Researcher: The target is acyl-CoA dehydrogenase from Bradyrhizobium: MNYAEFTNDSLTMMYEAVRGALAADDALRGEGEEPRFRVRETPEWKLHASALEAEMLKRGMFFGAIDWSSGQPDLPFER

The starting nanobody, numbered sequentially along its chain, is: EVQLVESGGGLVQPGGSLTLSCAASGSISNILYMAWYRQAPGKKRELVAGITNADRTRYMDSVKGRFTISRDNAKNSVYLQMNSLRAEDTAVYYCAAYVWLDGDEERYWGQGTLVTVSS

Structure prediction before any mutation:
Amino acid sequence: MNYAEFTNDSLTMMYEAVRGALAADDALRGEGEEPRFRVRETPEWKLHASALEAEMLKRGMFFGAIDWSSGQPDLPFER
Amino acid sequence: EVQLVESGGGLVQPGGSLTLSCAASGSISNILYMAWYRQAPGKKRELVAGITNADRTRYMDSVKGRFTISRDNAKNSVYLQMNSLRAEDTAVYYCAAYVWLDGDEERYWGQGTLVTVSS
């Protein structure tokens, strides 16, 4: 994937989509259910998140880092 | 492949309200987020609002408090409720869907729906 081709807004939404998928999986796990997106089980997700962070940092963008800690809720969306 | 169909655009007076709808069909199980973008003449296409498949939302600053994005999973649709409309909101509004497939991302666009805010 060529992350340099995406706009700042697209990078932000892609990163928030990773955060959202992780939160959804963790919520299901907390209820004893199978994770939907298998974010923690699929190394490509973490690589994708890392590549997004690298491009955003290169552009001088600000973002809240994803908390990969097991079982913790995600931080709320900022405005 | 994903197909996106927008509806709900039209002519409205300043201070009025509209609801845009975007229905998704095709290979929709891998959609990670859907969003509304808009483009006014002579301007860049810009993100208006987005919603992830875990209901996390993002809004551009100028629409916060006036626009609300929501999702109906049963209908595979997203909605943009636009209140307190201003002339500056006049644009073609595009629905977009972000799809994740095995280390690749594809983004799909609808054809657009025109919103005109005018006296």

Modeller: All structures and outcomes here come from computational predictions of the binding interface, not from measurements.

Researcher: Suppose the first trial makes the swaps W100Y and G103Y in the binder's CDR3. Would that be an upgrade for binding?

Modeller: No, a predicted downgrade. Neither the start nor this variant has a reliable placement on the target, so contacts cannot explain the difference. The start remains the reference, the design each trial builds on until a better one replaces it.

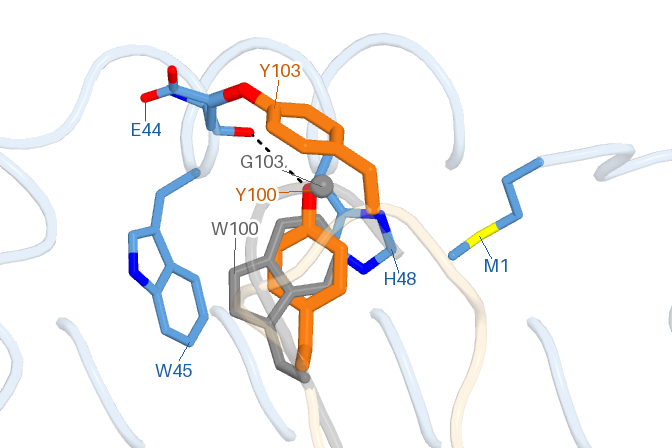
Binder swaps W100Y and G103Y, with old side chains in gray, new ones in orange, and target residues M1, E44, W45 and H48 in blue. These views use one predicted model apiece and draw its polar contacts as dashes; the text goes by what most predictions agree on, which may be fewer bonds.

Researcher: Would you keep or drop a variant with N53I and A54D in CDR2?

Modeller: Keep it; predicted binding improves greatly, and it becomes the reference. The binder now takes a defined position, with I53 against target F37 and D54 against target G20. Isoleucine plausibly suits an aromatic ring better than polar asparagine does, but the swaps come together, so neither gets sole credit.

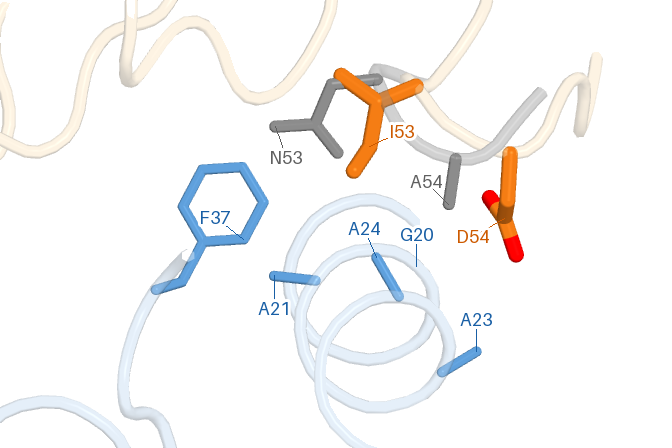
Binder swaps N53I and A54D, with target G20, A21, A23, A24 and F37.

Researcher: Is binding preserved with R56F in CDR2 and W100Y in CDR3?

Modeller: Preserved and improved in the prediction, so both swaps carry forward. Binder R56 lies against target R19, pairing like charges, whereas neutral F56 rests on the target helix at T12, M13 and E16. Binder W100 touches target E44, W45 and H48; Y100 keeps the latter two, reaches target M1 and hydrogen-bonds to the E44 backbone. Binder L32 also gains target A17, while binder E105 loses its hold on target H48. Relieving the repulsion may help, though this trial cannot separate the swaps.

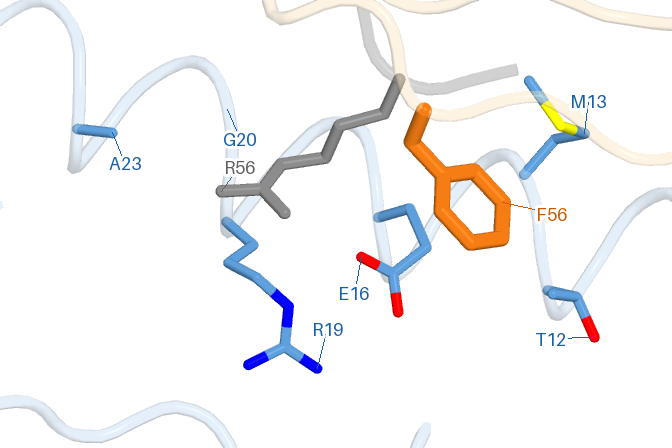
Binder swap R56F, with target residues including T12, M13, E16 and R19.

Researcher: Does Y33L in CDR1, together with E105Y in CDR3, weaken or strengthen the grip?

Modeller: It weakens the modelled grip sharply, so the reference stands. Binder Y33 covers target M13, M14 and A17, and leucine misses M14. At binder position 105, tyrosine adds target M14 and H48 to the existing M1 contact, but binder L32 loses target A17 and binder Y100 loses target M1. The added contacts apparently fail to offset the losses.

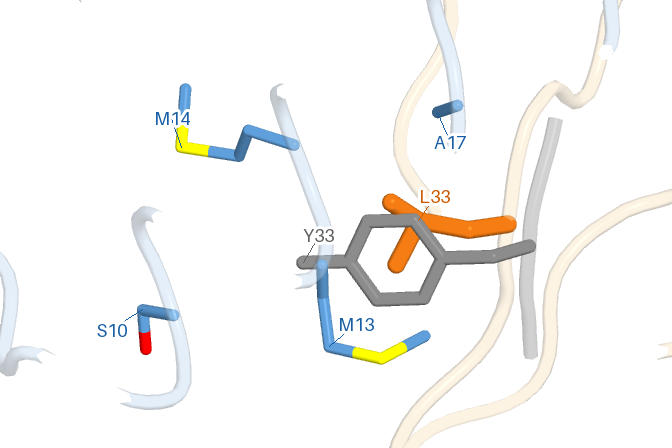
Binder swap Y33L, with target S10, M13, M14 and A17.

Researcher: Imagine a version differing from the reference only by S29D in CDR1 and G50I in CDR2. How would its affinity compare?

Modeller: Much lower predicted affinity, and both swaps are dropped. In the reference, binder S29 makes a backbone hydrogen bond to target R36, and binder G50 just grazes target M13. The variant has no dependable pose. Isoleucine may be too bulky for the glycine's place, although the new charge at 29 could also matter.

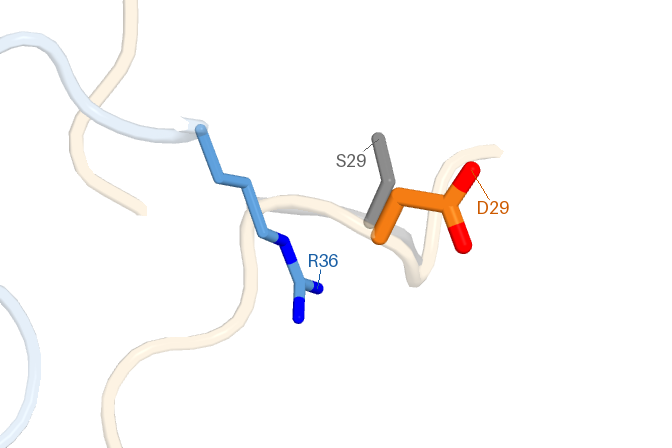
Binder swap S29D, laid onto the earlier design's pose, with target R36.

Researcher: Does Y33A alone outperform the reference?

Modeller: No, it is predicted to underperform badly and is set aside. Alanine only brushes target M13 and A17 and no longer reaches M14, while binder Y100 loses target M1. A methyl group seems too small to cover the hydrophobic patch that the tyrosine ring spans.

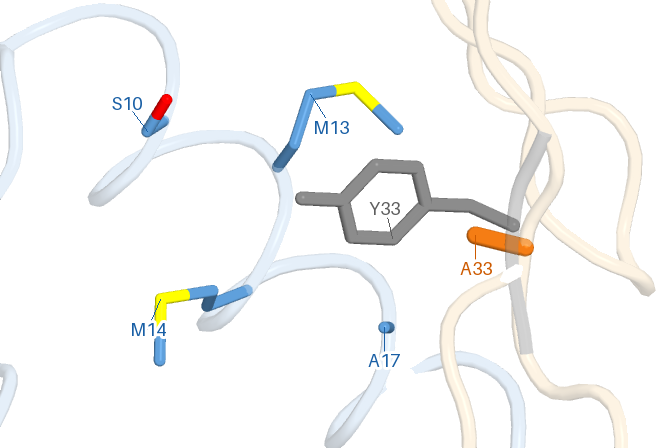
Binder swap Y33A, with target S10, M13, M14 and A17.

Researcher: Suppose CDR3 takes D104I and E105L. Is that an upgrade?

Modeller: No, a large computed downgrade, so neither stays. Binder D104 skims target M1, while I104 finds no consistent partner. Binder L105 keeps target M1 and adds H48, yet binder I53 and D54 both leave target G20, and binder Y100 leaves M1. Losses as far away as CDR2 suggest that trading these acidic residues for hydrophobic ones shifts how the binder sits.

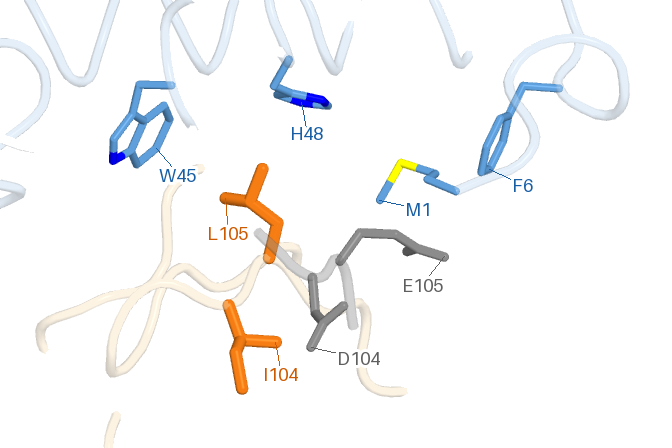
Binder swaps D104I and E105L, with target M1, F6, W45 and H48.

Researcher: Would you keep or drop F56R, which restores the original arginine?

Modeller: Drop it; predicted binding suffers. The binder gives up the ring's contacts with target T12, M13 and E16, and again puts a positive charge beside target R19. This single swap shows that phenylalanine is favored in its own right, probably for both its packing and its neutrality.

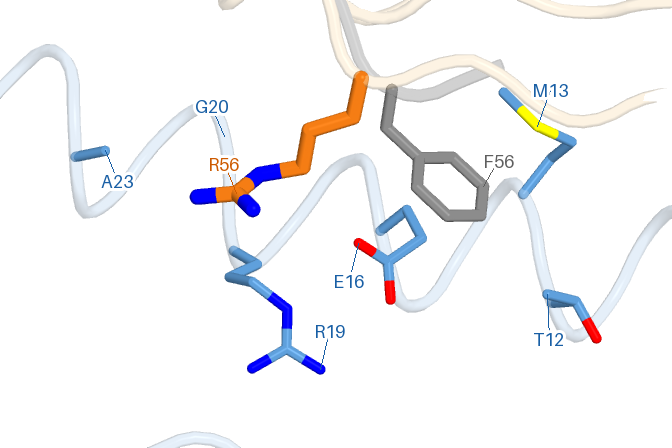
Binder swap F56R, with target residues including T12, M13, E16 and R19.

Researcher: Is binding preserved with G50V in CDR2?

Modeller: No, it is greatly reduced in the prediction, and glycine stays. Binder G50 has only a glancing contact with target M13, yet valine alone leaves the binder without a settled position. A side chain here may crowd the interface or disturb the backbone, which would also fit the trial containing G50I.

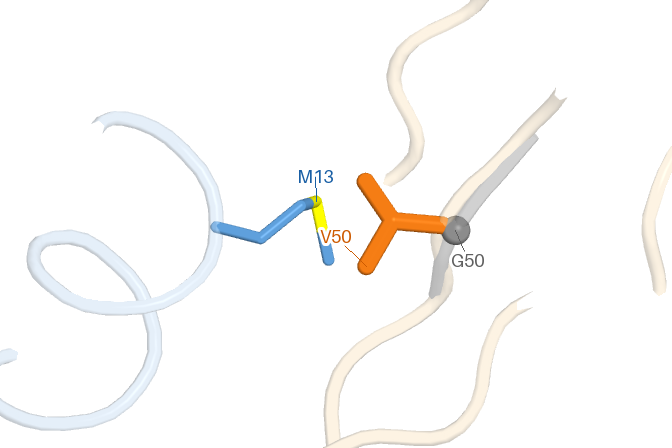
Binder swap G50V, laid onto the earlier design's pose, with target M13.

Researcher: Do G50Y and I53W together strengthen or weaken the grip?

Modeller: They weaken the predicted grip severely and are discarded. Binder I53 nestles against target G20 and F37 in the reference, but the variant cannot be placed with confidence. Replacing binder G50 could be enough to explain that, so the trial says little about tryptophan at 53.

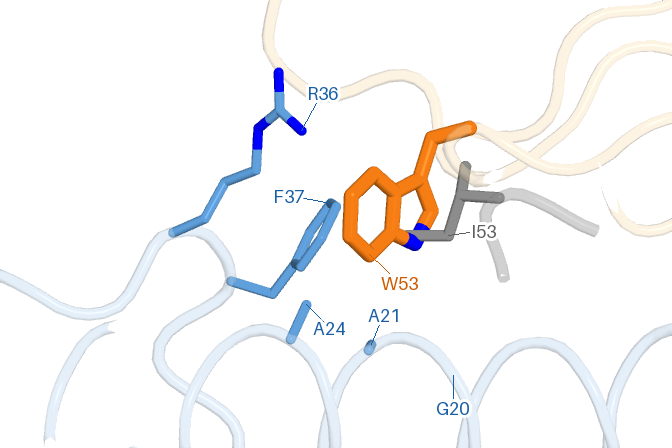
Binder swap I53W, with target G20, A21, A24, R36 and F37.

Researcher: Imagine the reference with only R58Y in CDR2 and Y98L in CDR3. How does affinity compare?

Modeller: It is expected to be far lower, so the reference holds. Binder R58 forms a salt bridge with target D9 and leans on T12; tyrosine hydrogen-bonds to D9 and touches target M13, but cannot pair charges. Binder Y98 lies on target M14 and A17 and hydrogen-bonds to H48, whereas leucine makes no lasting contact. Binder F56 also loses target T12. Either swap could account for much of the drop.

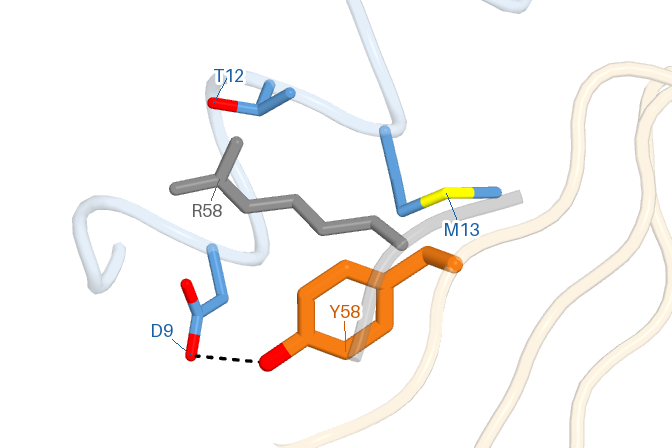
Binder swap R58Y, with target D9, T12 and M13.

Researcher: Does Y100Q in CDR3 outperform the reference?

Modeller: No, it underperforms by a wide margin in the prediction, and tyrosine stays. Glutamine still touches target W45 and H48 and even hydrogen-bonds to H48, but loses target M1 and the bond to the target's E44 backbone. A flexible amide is probably a poor substitute for a broad ring beside these aromatic residues.

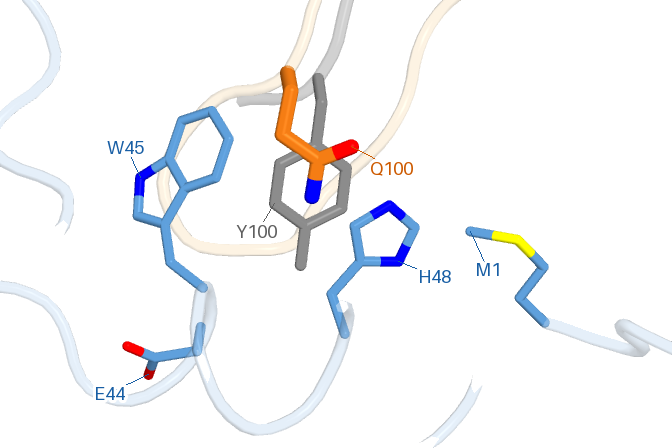
Binder swap Y100Q, with target M1, E44, W45 and H48.

Researcher: Suppose Y33L is the only swap. Would that be an upgrade?

Modeller: No, a large predicted downgrade even without E105Y, so it is dropped. Leucine retains target M13 and A17 but loses M14; binder L32 also loses A17, and binder F56 loses target T12. Taken with alanine, this suggests that hydrophobicity is insufficient here without the reach and flat shape of the ring.

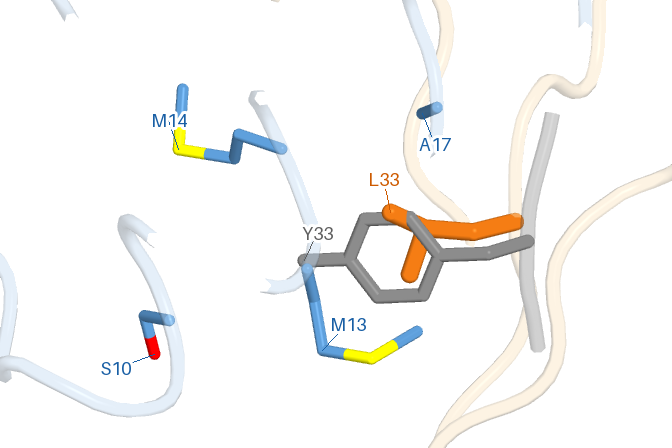
Binder swap Y33L, with target S10, M13, M14 and A17.

Researcher: Would you keep or drop L32I, next door in CDR1?

Modeller: Drop it; modelled binding suffers. Both isomers touch target A17, F37 and W45. Binder T52 gains target A17 while binder Y100 loses target M1, so the contacts give no clear explanation. Isoleucine's branch near the backbone may simply fit less comfortably.

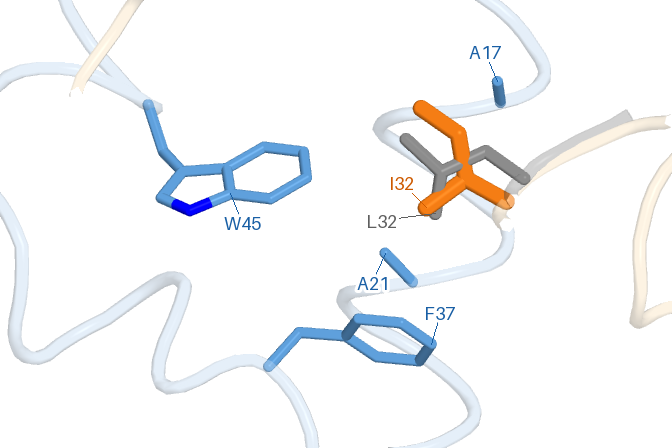
Binder swap L32I, with target A17, A21, F37 and W45.

Researcher: Is binding preserved with D54L in CDR2 and E105T in CDR3?

Modeller: No, predicted binding is reduced, and the reference is unchanged. Binder L54 keeps target G20 and adds A23, and binder T105 touches target M1 as glutamate does. Binder Y100 loses M1, but the contacts do not establish why the pair fares worse or which swap is responsible.

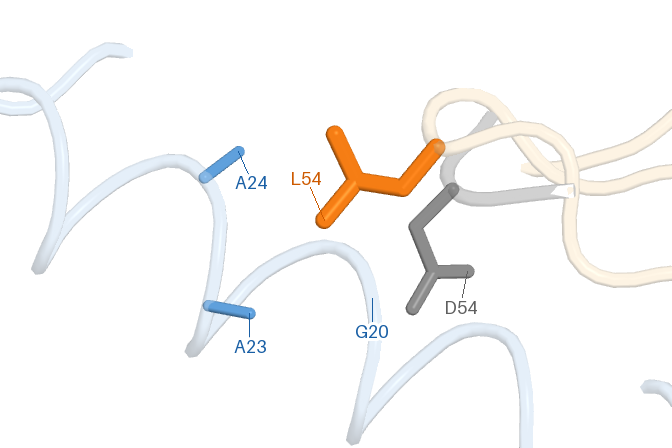
Binder swap D54L, with target G20, A23 and A24.

Researcher: Does R107L in CDR3 weaken or strengthen the grip?

Modeller: It strengthens the computed grip, and this variant becomes the reference. Arginine only brushes target F6, S10 and M14, whereas leucine settles against F6, plausibly a better match for that nonpolar ring. In the binder's framework, Y37 gains packing with target S10 and L47 with target M13, while binder E105 gains a hydrogen bond to target Y3. Binder Y100 loses target M1 here too, so that contact appears dispensable.

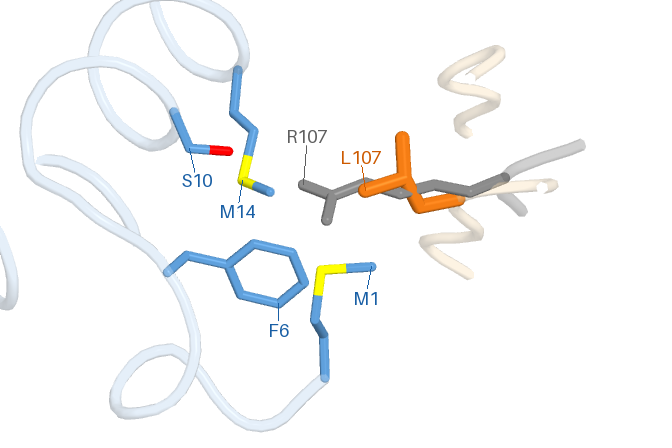
Binder swap R107L, with target M1, F6, S10 and M14.

Researcher: Imagine this reference with S29I in CDR1 and F56Y in CDR2. How would affinity compare?

Modeller: Predicted affinity is comparable, so the reference stays. Binder I29 keeps the hydrogen bond to target R36, as one might expect of a backbone interaction. Binder Y56 still lies on target M13 and E16, though it loses T12. Both swaps seem tolerated, unless opposing effects cancel.

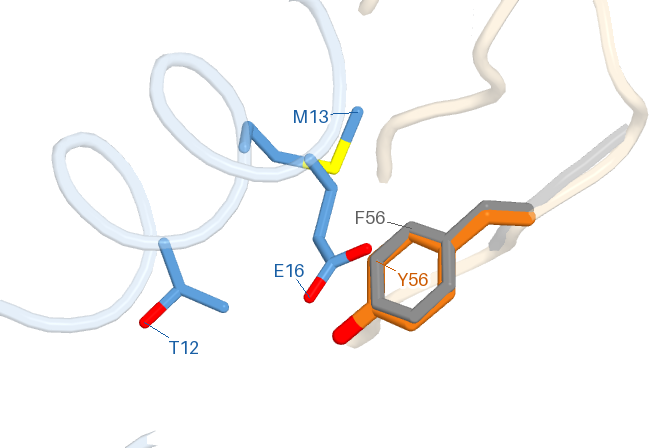
Binder swap F56Y, with target T12, M13 and E16.

Researcher: Which design is best overall?

Modeller: The one carrying N53I, A54D, R56F, W100Y and R107L, which has a confidently modelled interface and ranks far above the start in predicted binding: EVQLVESGGGLVQPGGSLTLSCAASGSISNILYMAWYRQAPGKKRELVAGITIDDFTRYMDSVKGRFTISRDNAKNSVYLQMNSLRAEDTAVYYCAAYVYLDGDEELYWGQGTLVTVSS

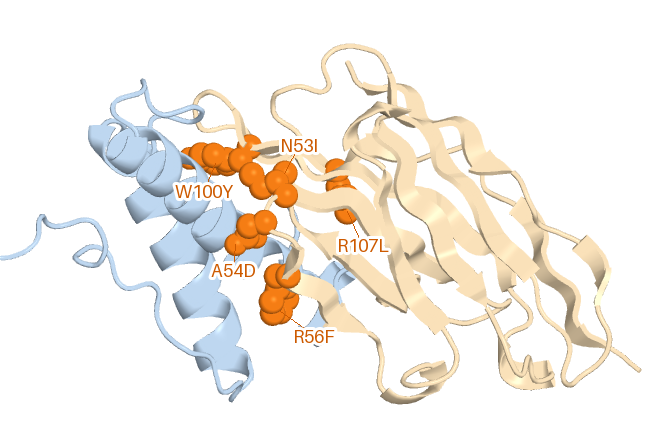
The whole final complex, with the target in pale blue, the binder in pale orange, and side chains that differ from the start as orange spheres.

Researcher: What does this target want from a binder?

Modeller: The predictions favor aromatic rings against its helices: binder Y33 on target M13 and M14, binder F56 along target T12, M13 and E16, and binder Y100 against target W45 and H48, with a hydrogen bond to the E44 backbone. They also favor aliphatic side chains beside the target's loop phenylalanines, with binder L32 at F37 and binder L107 at F6.

Other positions have support only from paired swaps: binder I53 and D54 around target G20, binder R58 in a salt bridge with target D9, and binder Y98 hydrogen-bonded to target H48. Binder E105 also looks worth keeping, though it is never changed alone, while binder position 29 appears more permissive.

On the binder, the predictions argue against anything larger than glycine at 50, a positive charge at 56 beside target R19, isoleucine at 32, and smaller, nonaromatic residues at 33 or 100. Added hydrophobic contact is not reliably rewarded; it seems to help where the side chain's shape fits and the rest of the interface stays seated.